Researcher: The target is a thioesterase domain-containing protein from Oenococcus oeni.

Target sequence: MNNELAFFLYVTNYIEVESKLLFMNVYDALKIRFVKIDKDQTILEIPITDAILQPAGIIHGGINAFMAEAAASIAAKENVSEDKTVLGLSVNTNQIRPVSLKTGNALQAVAIPEHRGRTTQVWSVKTYVDGIGKATTVSTVTLYIKDK

Starting binder: GEEEDSSEDREERAARIAELQKQKEMAMKIVRKKEAKLEEIEEEKKELKENNGDSKFAKYQLKKLDIKEKLVELIIRLAYDVIEELEKQIAELQ

Predicted complex (target, then binder):
Amino acid sequence: MNNELAFFLYVTNYIEVESKLLFMNVYDALKIRFVKIDKDQTILEIPITDAILQPAGIIHGGINAFMAEAAASIAAKENVSEDKTVLGLSVNTNQIRPVSLKTGNALQAVAIPEHRGRTTQVWSVKTYVDGIGKATTVSTVTLYIKDK
Amino acid sequence: GEEEDSSEDREERAARIAELQKQKEMAMKIVRKKEAKLEEIEEEKKELKENNGDSKFAKYQLKKLDIKEKLVELIIRLAYDVIEELEKQIAELQ
Repeated sequence: MNNELAFFLYVTNYIEVESKLLFMNVYDALKIRFVKIDKDQTILEIPITDAILQPAGIIHGGINAFMAEAAASIAAKENVSEDKTVLGLSVNTNQIRPVSLKTGNALQAVAIPEHRGRTTQVWSVKTYVDGIGKATTVSTVTLYIKDK
Repeated sequence: GEEEDSSEDREERAARIAELQKQKEMAMKIVRKKEAKLEEIEEEKKELKENNGDSKFAKYQLKKLDIKEKLVELIIRLAYDVIEELEKQIAELQ
């Protein structure tokens, strides 16, 4: 192997390993897209792949709850000043329709506000396959706001 | 001067050129993969800017994507440096 090629492959691998250690988080790991982030609405999207299925071949209920909490938490943060932090207090998720690999390509979580107070916020989050049709889950997310 | 060019020397040169071309193709595969990655990053940045440009969260995500983009661009630049060196070595054997 040419010495220049061997060095290039080594450096490339080093860069990729270090990038993962510095920047990898759950949004990256689950390949989440941030479709819309706004004070009044947040839309997140997760690809429907075997990585998010439970053993019976439908999306794991924990993924649905995670998407709800994530969408609400991001939206809640947009409604507060930079000196505040937002902490999830509760996530209540009702699983309505099962979703499998054949149901569609992506699951969107759409968060809309129910209450935006000084110390608490409450968000309603619904999930949709490919962003259309009937909701597959309905969640209520309560968040607490505190100083950093 | 010119050097004696035996049948055995020609076969060794041809084998060496073939190996260098194989190594060049390995580097080019990485370039194509990383160029596709840059297109993905640019599309993600565009989507964030068009719909979410004022979002604090989106600004943080854009900064992260900028760093990733620069790292991928560095890899591509290094790959082309290797390819250029391999091409030079091939030309010297021809």

Modeller: All structures and binding changes here are computed predictions, not observations.

Researcher: True or false: the binder with Q23L+E47K+L48F outperforms the starting design.

Modeller: False, it is predicted to underperform, and its placement is uncertain. Binder Q23 hydrogen-bonds to the backbone of target N2, which leucine's side chain cannot do. E47 forms a salt bridge with target R33, which lysine would repel. Either could matter, while L48 only grazes target F34.

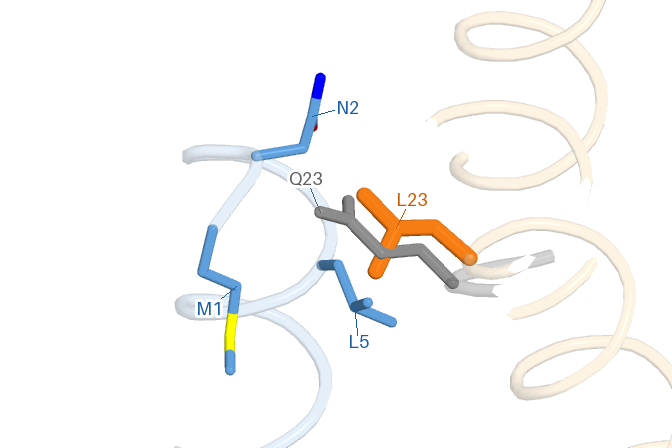
Q23L near target N2 and L5, with the old side chain gray, the new one orange and target residues blue. In every panel, a dashed line is a polar contact in that particular model; some don't hold up in repeat predictions, and the text doesn't count them.

Researcher: Consider N51Y+S55A+K56Y. Does it raise, lower or preserve predicted binding?

Modeller: Preserves it. Position 51 stays marginal. Alanine keeps S55's packing against target I37 but loses its hydrogen bond to E78. Tyrosine gives up K56's hydrogen bonds to the target's K77 and V80 backbone and rests against K77 instead. Those side-chain bonds look dispensable.

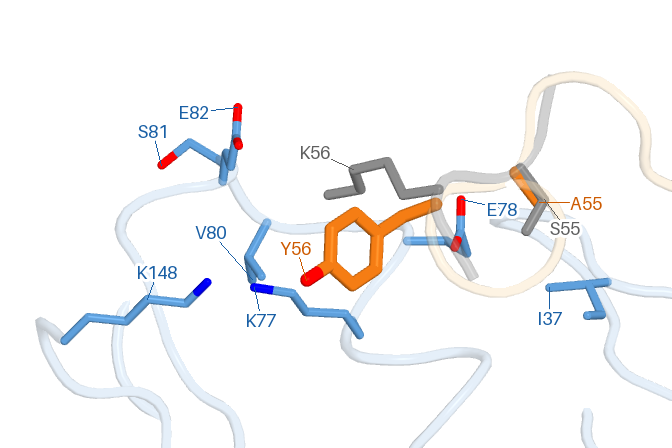
K56Y and S55A beside target I37, K77, E78 and V80.

Researcher: Does Q23V+N52R+I75L leave binding intact?

Modeller: No, predicted binding is impaired, with no reliable pose. N52, in the binder's loop, hydrogen-bonds to the backbone of target F34 and I37, where arginine may be too long. Valine removes Q23's polar group, and leucine reshapes the contact with target F8, T12 and I15.

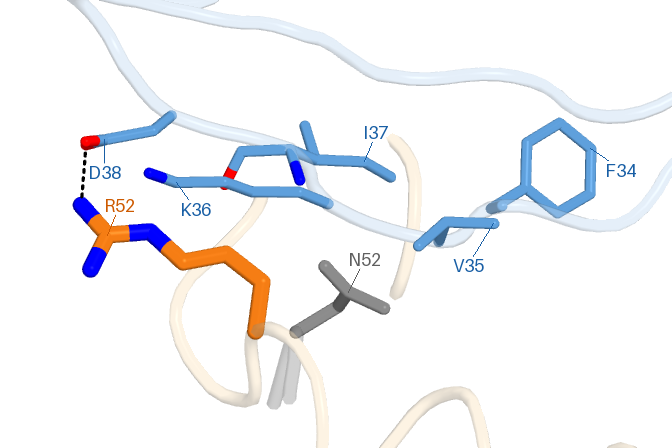
N52R beside target F34, K36 and I37.

Researcher: Is binding gained or reduced with I30L+S55V+L74M?

Modeller: Sharply reduced in the prediction, which finds no convincing arrangement. Binder I30 lies against target F8, and L74 hardly reaches target I15. Since an earlier candidate tolerates losing S55's hydroxyl, valine's bulk or the altered hydrophobic shapes are likelier causes.

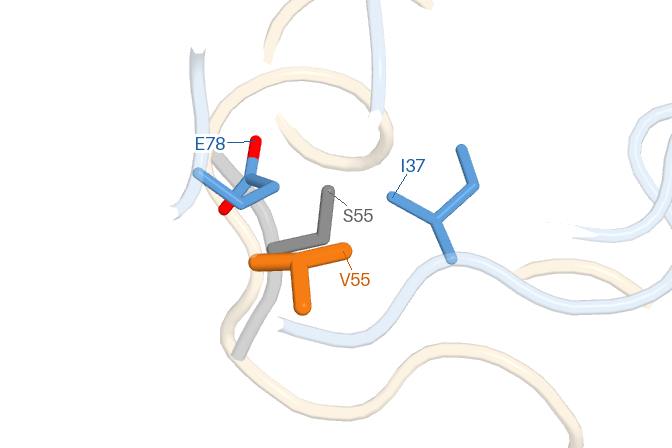
S55V near target I37 and E78.

Researcher: True or false: K34S+A79E+E85R beats the working design.

Modeller: False, it is expected to bind less well, and its pose is unresolved. Arginine could relieve the repulsion between binder E85 and target E4. But serine removes K34's salt bridge with target E16, and A79E puts a charge against the target's F8 ring, plausibly outweighing any benefit.

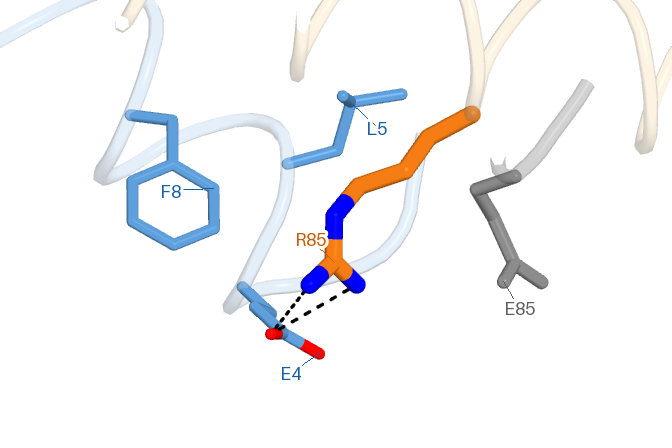
E85R near target E4, L5 and F8.

Researcher: What does E47P+K56I+E85D do to predicted binding?

Modeller: Preserves it. Proline trades the salt bridge with target R33 for packing on V35. Isoleucine drops K56's hydrogen bonds but still touches target E82, and aspartate remains near target E4's like charge. Binder K68 gains contact with target F23 as a few others fade. The R33 bridge seems optional.

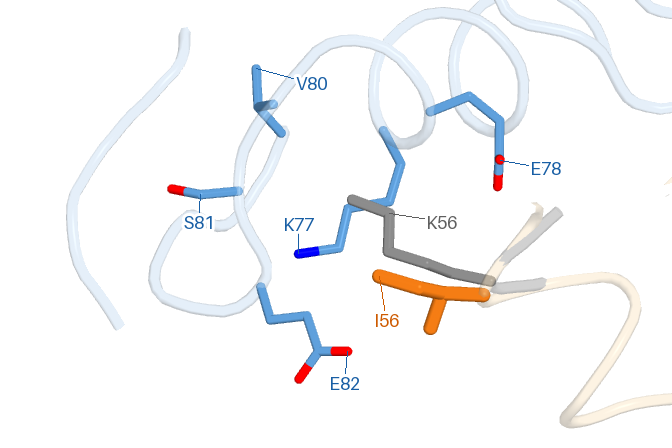
K56I beside target K77, E78, V80 and E82.

Researcher: Does binding survive L48F+I75L+E85T intact?

Modeller: No, the model has it weakening and cannot settle on a pose. Threonine removes a repulsion with target E4, which should be harmless. L48F and I75L each appear in an earlier losing candidate, so the added bulk at 48 and the shifted branching at 75 are both suspects.

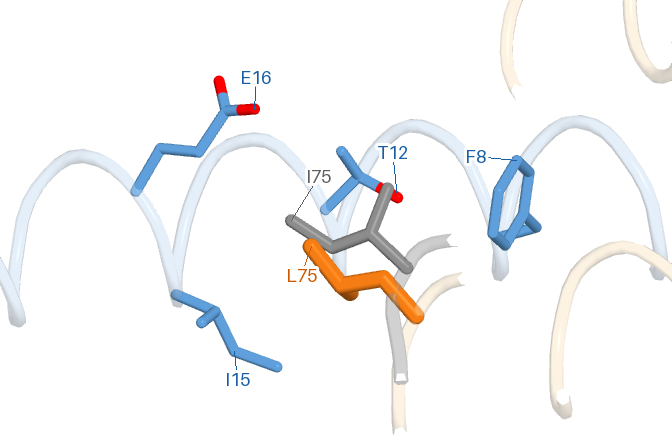
I75L among target F8, T12 and I15.

Researcher: Is binding gained or reduced with Q61L+K68Q+V82T?

Modeller: Gained, by prediction, so this becomes the working design. Where glutamine only brushes target F34, leucine packs against it, a nonpolar partner for an aromatic ring. Q68 stays peripheral, and T82 keeps valine's contacts with target E4, L5 and F8. Binder K64 also gains a hydrogen bond to target F23's backbone. L61 is an appealing explanation, but it isn't isolated.

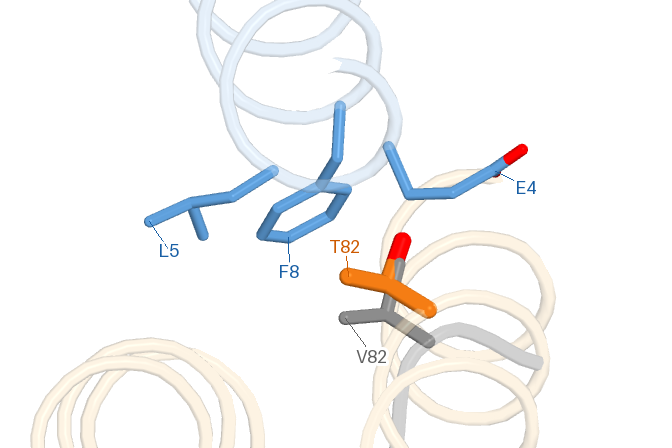
V82T against target E4, L5 and F8.

Researcher: True or false: Q23V+F57R+E85D improves on this working design.

Modeller: False, predicted binding falls steeply, with no dependable pose. Binder F57 nestles among target Y27, F34, I37 and I74, and arginine would push a charge into that hydrophobic pocket. That probably matters more than the changes beside target L5 and E4.

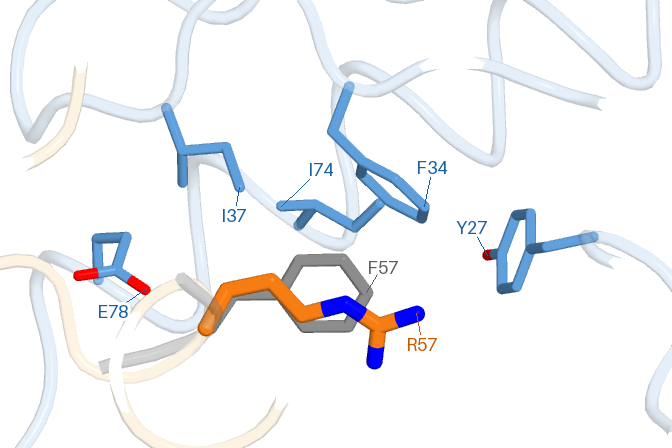
F57R among target Y27, F34, I37 and I74.

Researcher: Consider E47R+L61F+L78K. Which way does predicted binding move?

Modeller: Down. Arginine turns the salt bridge with target R33 into a meeting of like charges, possibly costlier than merely losing it. F61 still packs against target F34. K78 keeps leucine's contact with target F8 but loses V11, and binder K64's bond to the target backbone disappears.

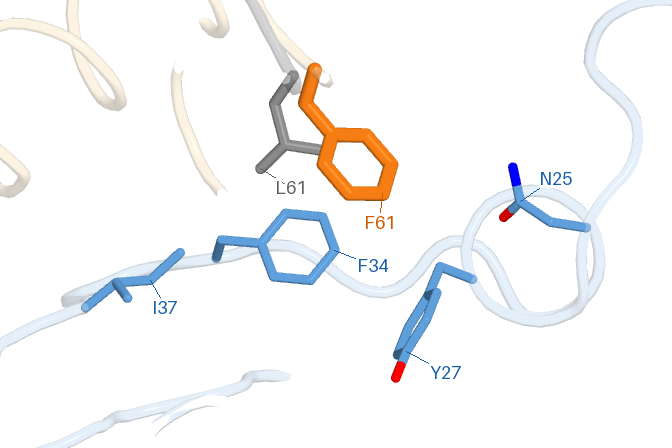
L61F near target Y27, F34 and I37.

Researcher: Does S55R+F57L+E85D leave binding intact?

Modeller: No, it is severely impaired in the model, and the placement is doubtful. Leucine is hydrophobic but may underfill the pocket F57 occupies, while arginine at 55 could crowd target I37. E85D is less suspect, having appeared in a tie.

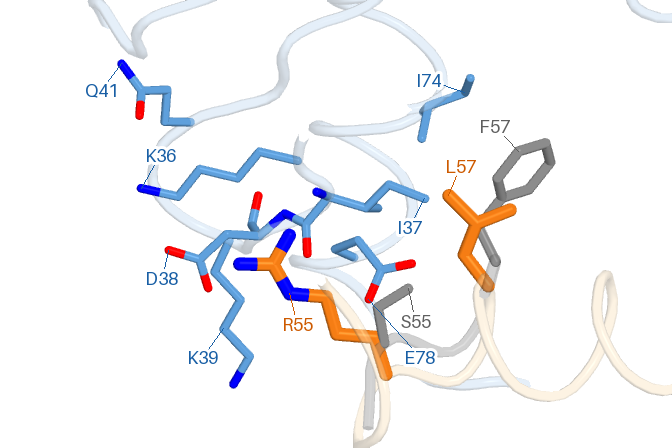
F57L and S55R, laid onto the earlier design's pose, near target I37, I74 and E78.

Researcher: Is binding gained or reduced with E47D+K64Y+T82V?

Modeller: Greatly reduced, as computed, with no trustworthy pose. Binder K64 packs against target F23, hydrogen-bonds to its backbone and pairs with target D28. Tyrosine cannot supply that positive charge. It seems the likeliest cause, since E47D keeps its charge and T82V restores the starting residue.

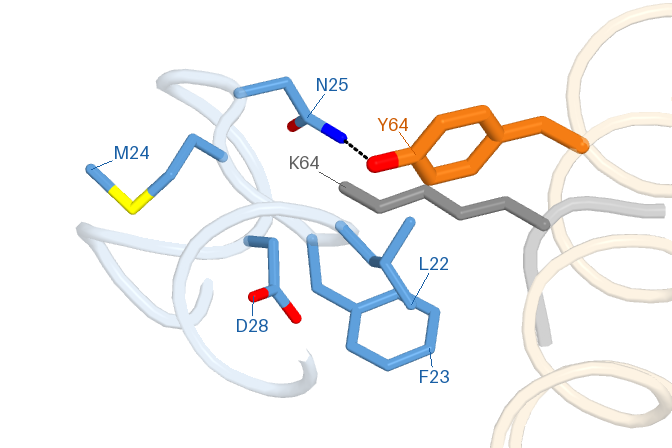
K64Y beside target F23 and D28.

Researcher: True or false: L20F+N51F+L71P outperforms the working design.

Modeller: False, the two are predicted to tie. Neither phenylalanine holds a lasting target contact, and their predecessors scarcely touch. Proline loosens L71's packing against target I15, while binder I75 gains contact with target E16. Proline usually disrupts helices, and the contacts don't explain this tolerance.

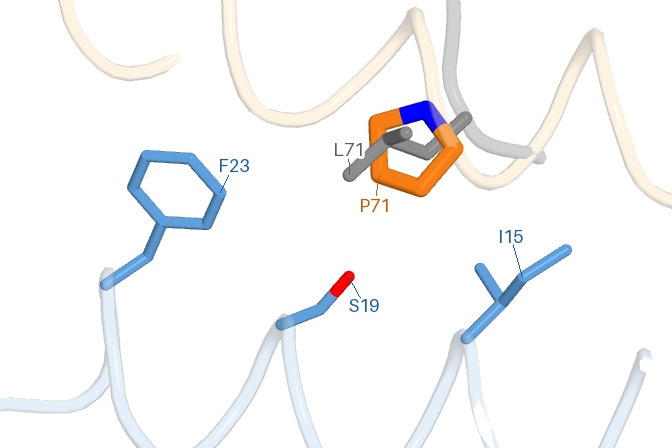
L71P near target I15, S19 and F23.

Researcher: Does Q23R+K34F+F57L raise, lower or preserve predicted binding?

Modeller: Lowers it drastically, leaving the pose undetermined. F57L again takes the ring out of the target's pocket, K34F removes the salt bridge to target E16, and Q23R brings a charge beside target L5. Every F57 replacement so far accompanies a large loss, though always alongside other mutations.

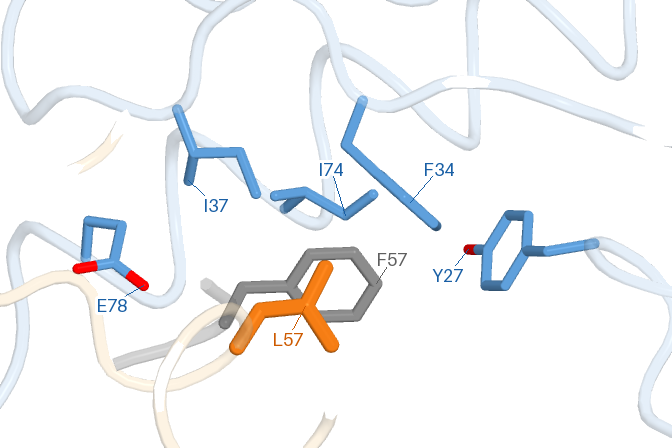
F57L among target Y27, F34, I37 and I74.

Researcher: Does A27V+L78Q+A79G leave binding intact?

Modeller: Yes, and it is predicted to improve it, so these mutations carry forward. All lie around target F8. Valine packs against the ring that alanine only skims, glycine withdraws from it, and Q78 keeps that contact while losing target V11. Binder T82 leaves F8, but Q23 gains hydrogen bonds to the target's E4 and L5 backbone, and binder L86 reaches E4. Redistributing bulk may seat the helices better.

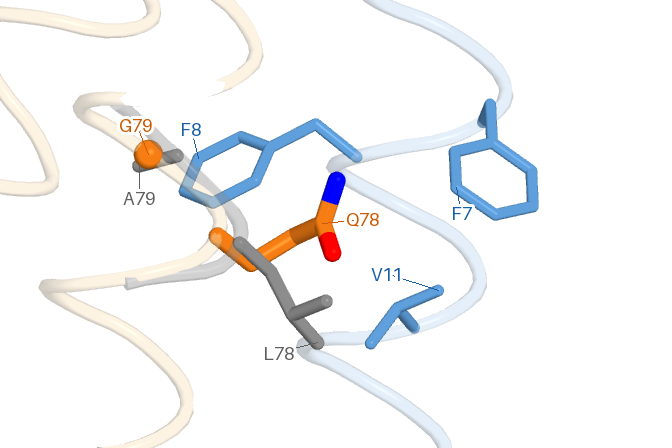
L78Q and A79G beside target F7, F8 and V11.

Researcher: Is binding gained or reduced with M26I+V27A+I67M?

Modeller: Gained, in the prediction, making this the working design. Each position keeps its target partner: L5 for 26, F8 for 27 and F23 for 67. Binder Q78 adds target F7 and T82 regains F8, though Q23 and Q89 lose hydrogen bonds to the target. Closer nonpolar fit may be responsible, and valine at 27 is evidently not required.

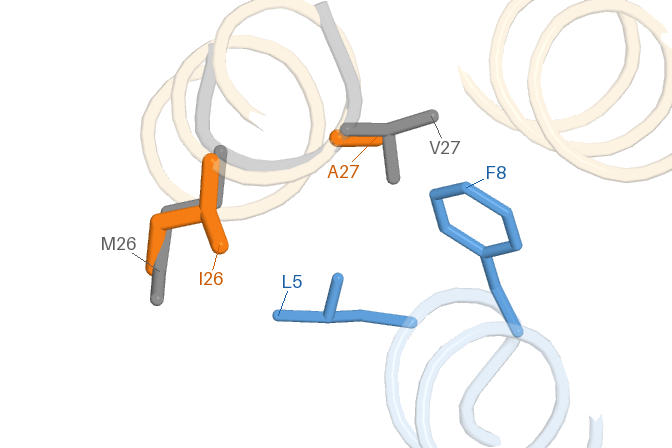
V27A and M26I against target F8 and L5.

Researcher: True or false: L48K+K56Y+I75L outperforms the working design.

Modeller: False, it is predicted to underperform by a wide margin. Position 48 has no lasting target contact either way. Y56 loses the bonds to the target's K77 and V80 backbone, a change tolerated earlier. L75 shifts from target F8 to V11, and binder L71 loses target S19. I75L recurs only in losing candidates, suggesting isoleucine's shape matters.

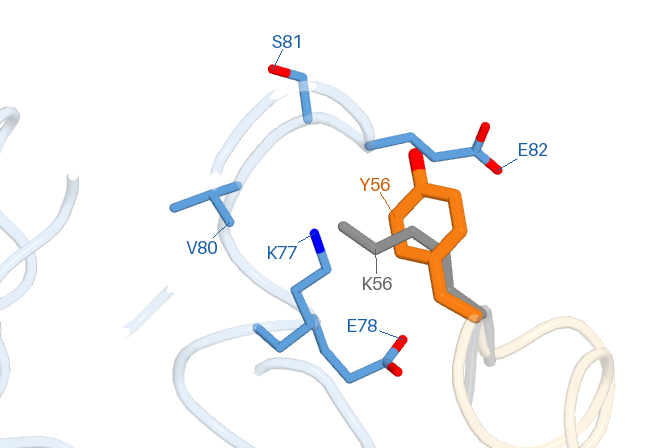
K56Y beside target K77, E78, V80 and E82.

Researcher: Which design is best overall?

Modeller: The one carrying M26I+Q61L+I67M+K68Q+L78Q+A79G+V82T. It has a confidently modelled interface and far better predicted binding than the start.

Final binder: GEEEDSSEDREERAARIAELQKQKEIAMKIVRKKEAKLEEIEEEKKELKENNGDSKFAKYLLKKLDMQEKLVELIIRQGYDTIEELEKQIAELQ

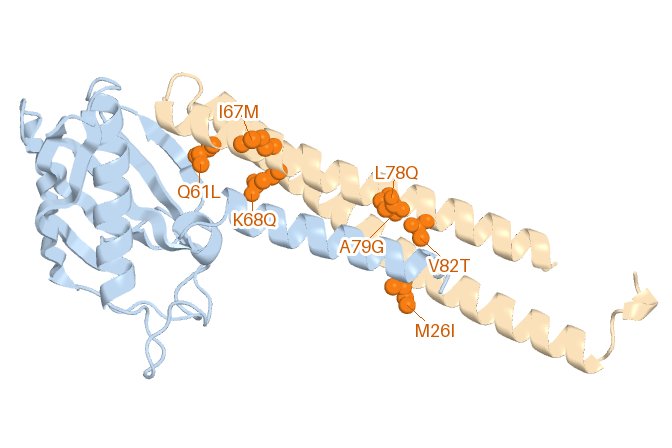
The final complex, with the target pale blue, the binder pale orange and side chains that differ from the start as orange spheres.

Researcher: What does this target want from a binder?

Modeller: The predictions favor hydrophobic side chains shaped to its aromatic patches, though grouped mutations make each assignment an inference. Binder F57 fills the pocket of target Y27, F34, I37 and I74, with L61 alongside. Around target L5 and F8, the favored binder set is I26, I30 and I75, with small residues at 27 and 79 and neutral Q78 and T82. Binder M67 covers target F23.

Among polar contacts, the predictions favor binder K64 by target D28, K34 by target E16, and N52 against the target's strand backbone. Binder positions 51 and 56 look more forgiving. They disfavor replacing F57, leucine at 75, bulk at 55, charges against target F8, and a positive residue facing target R33.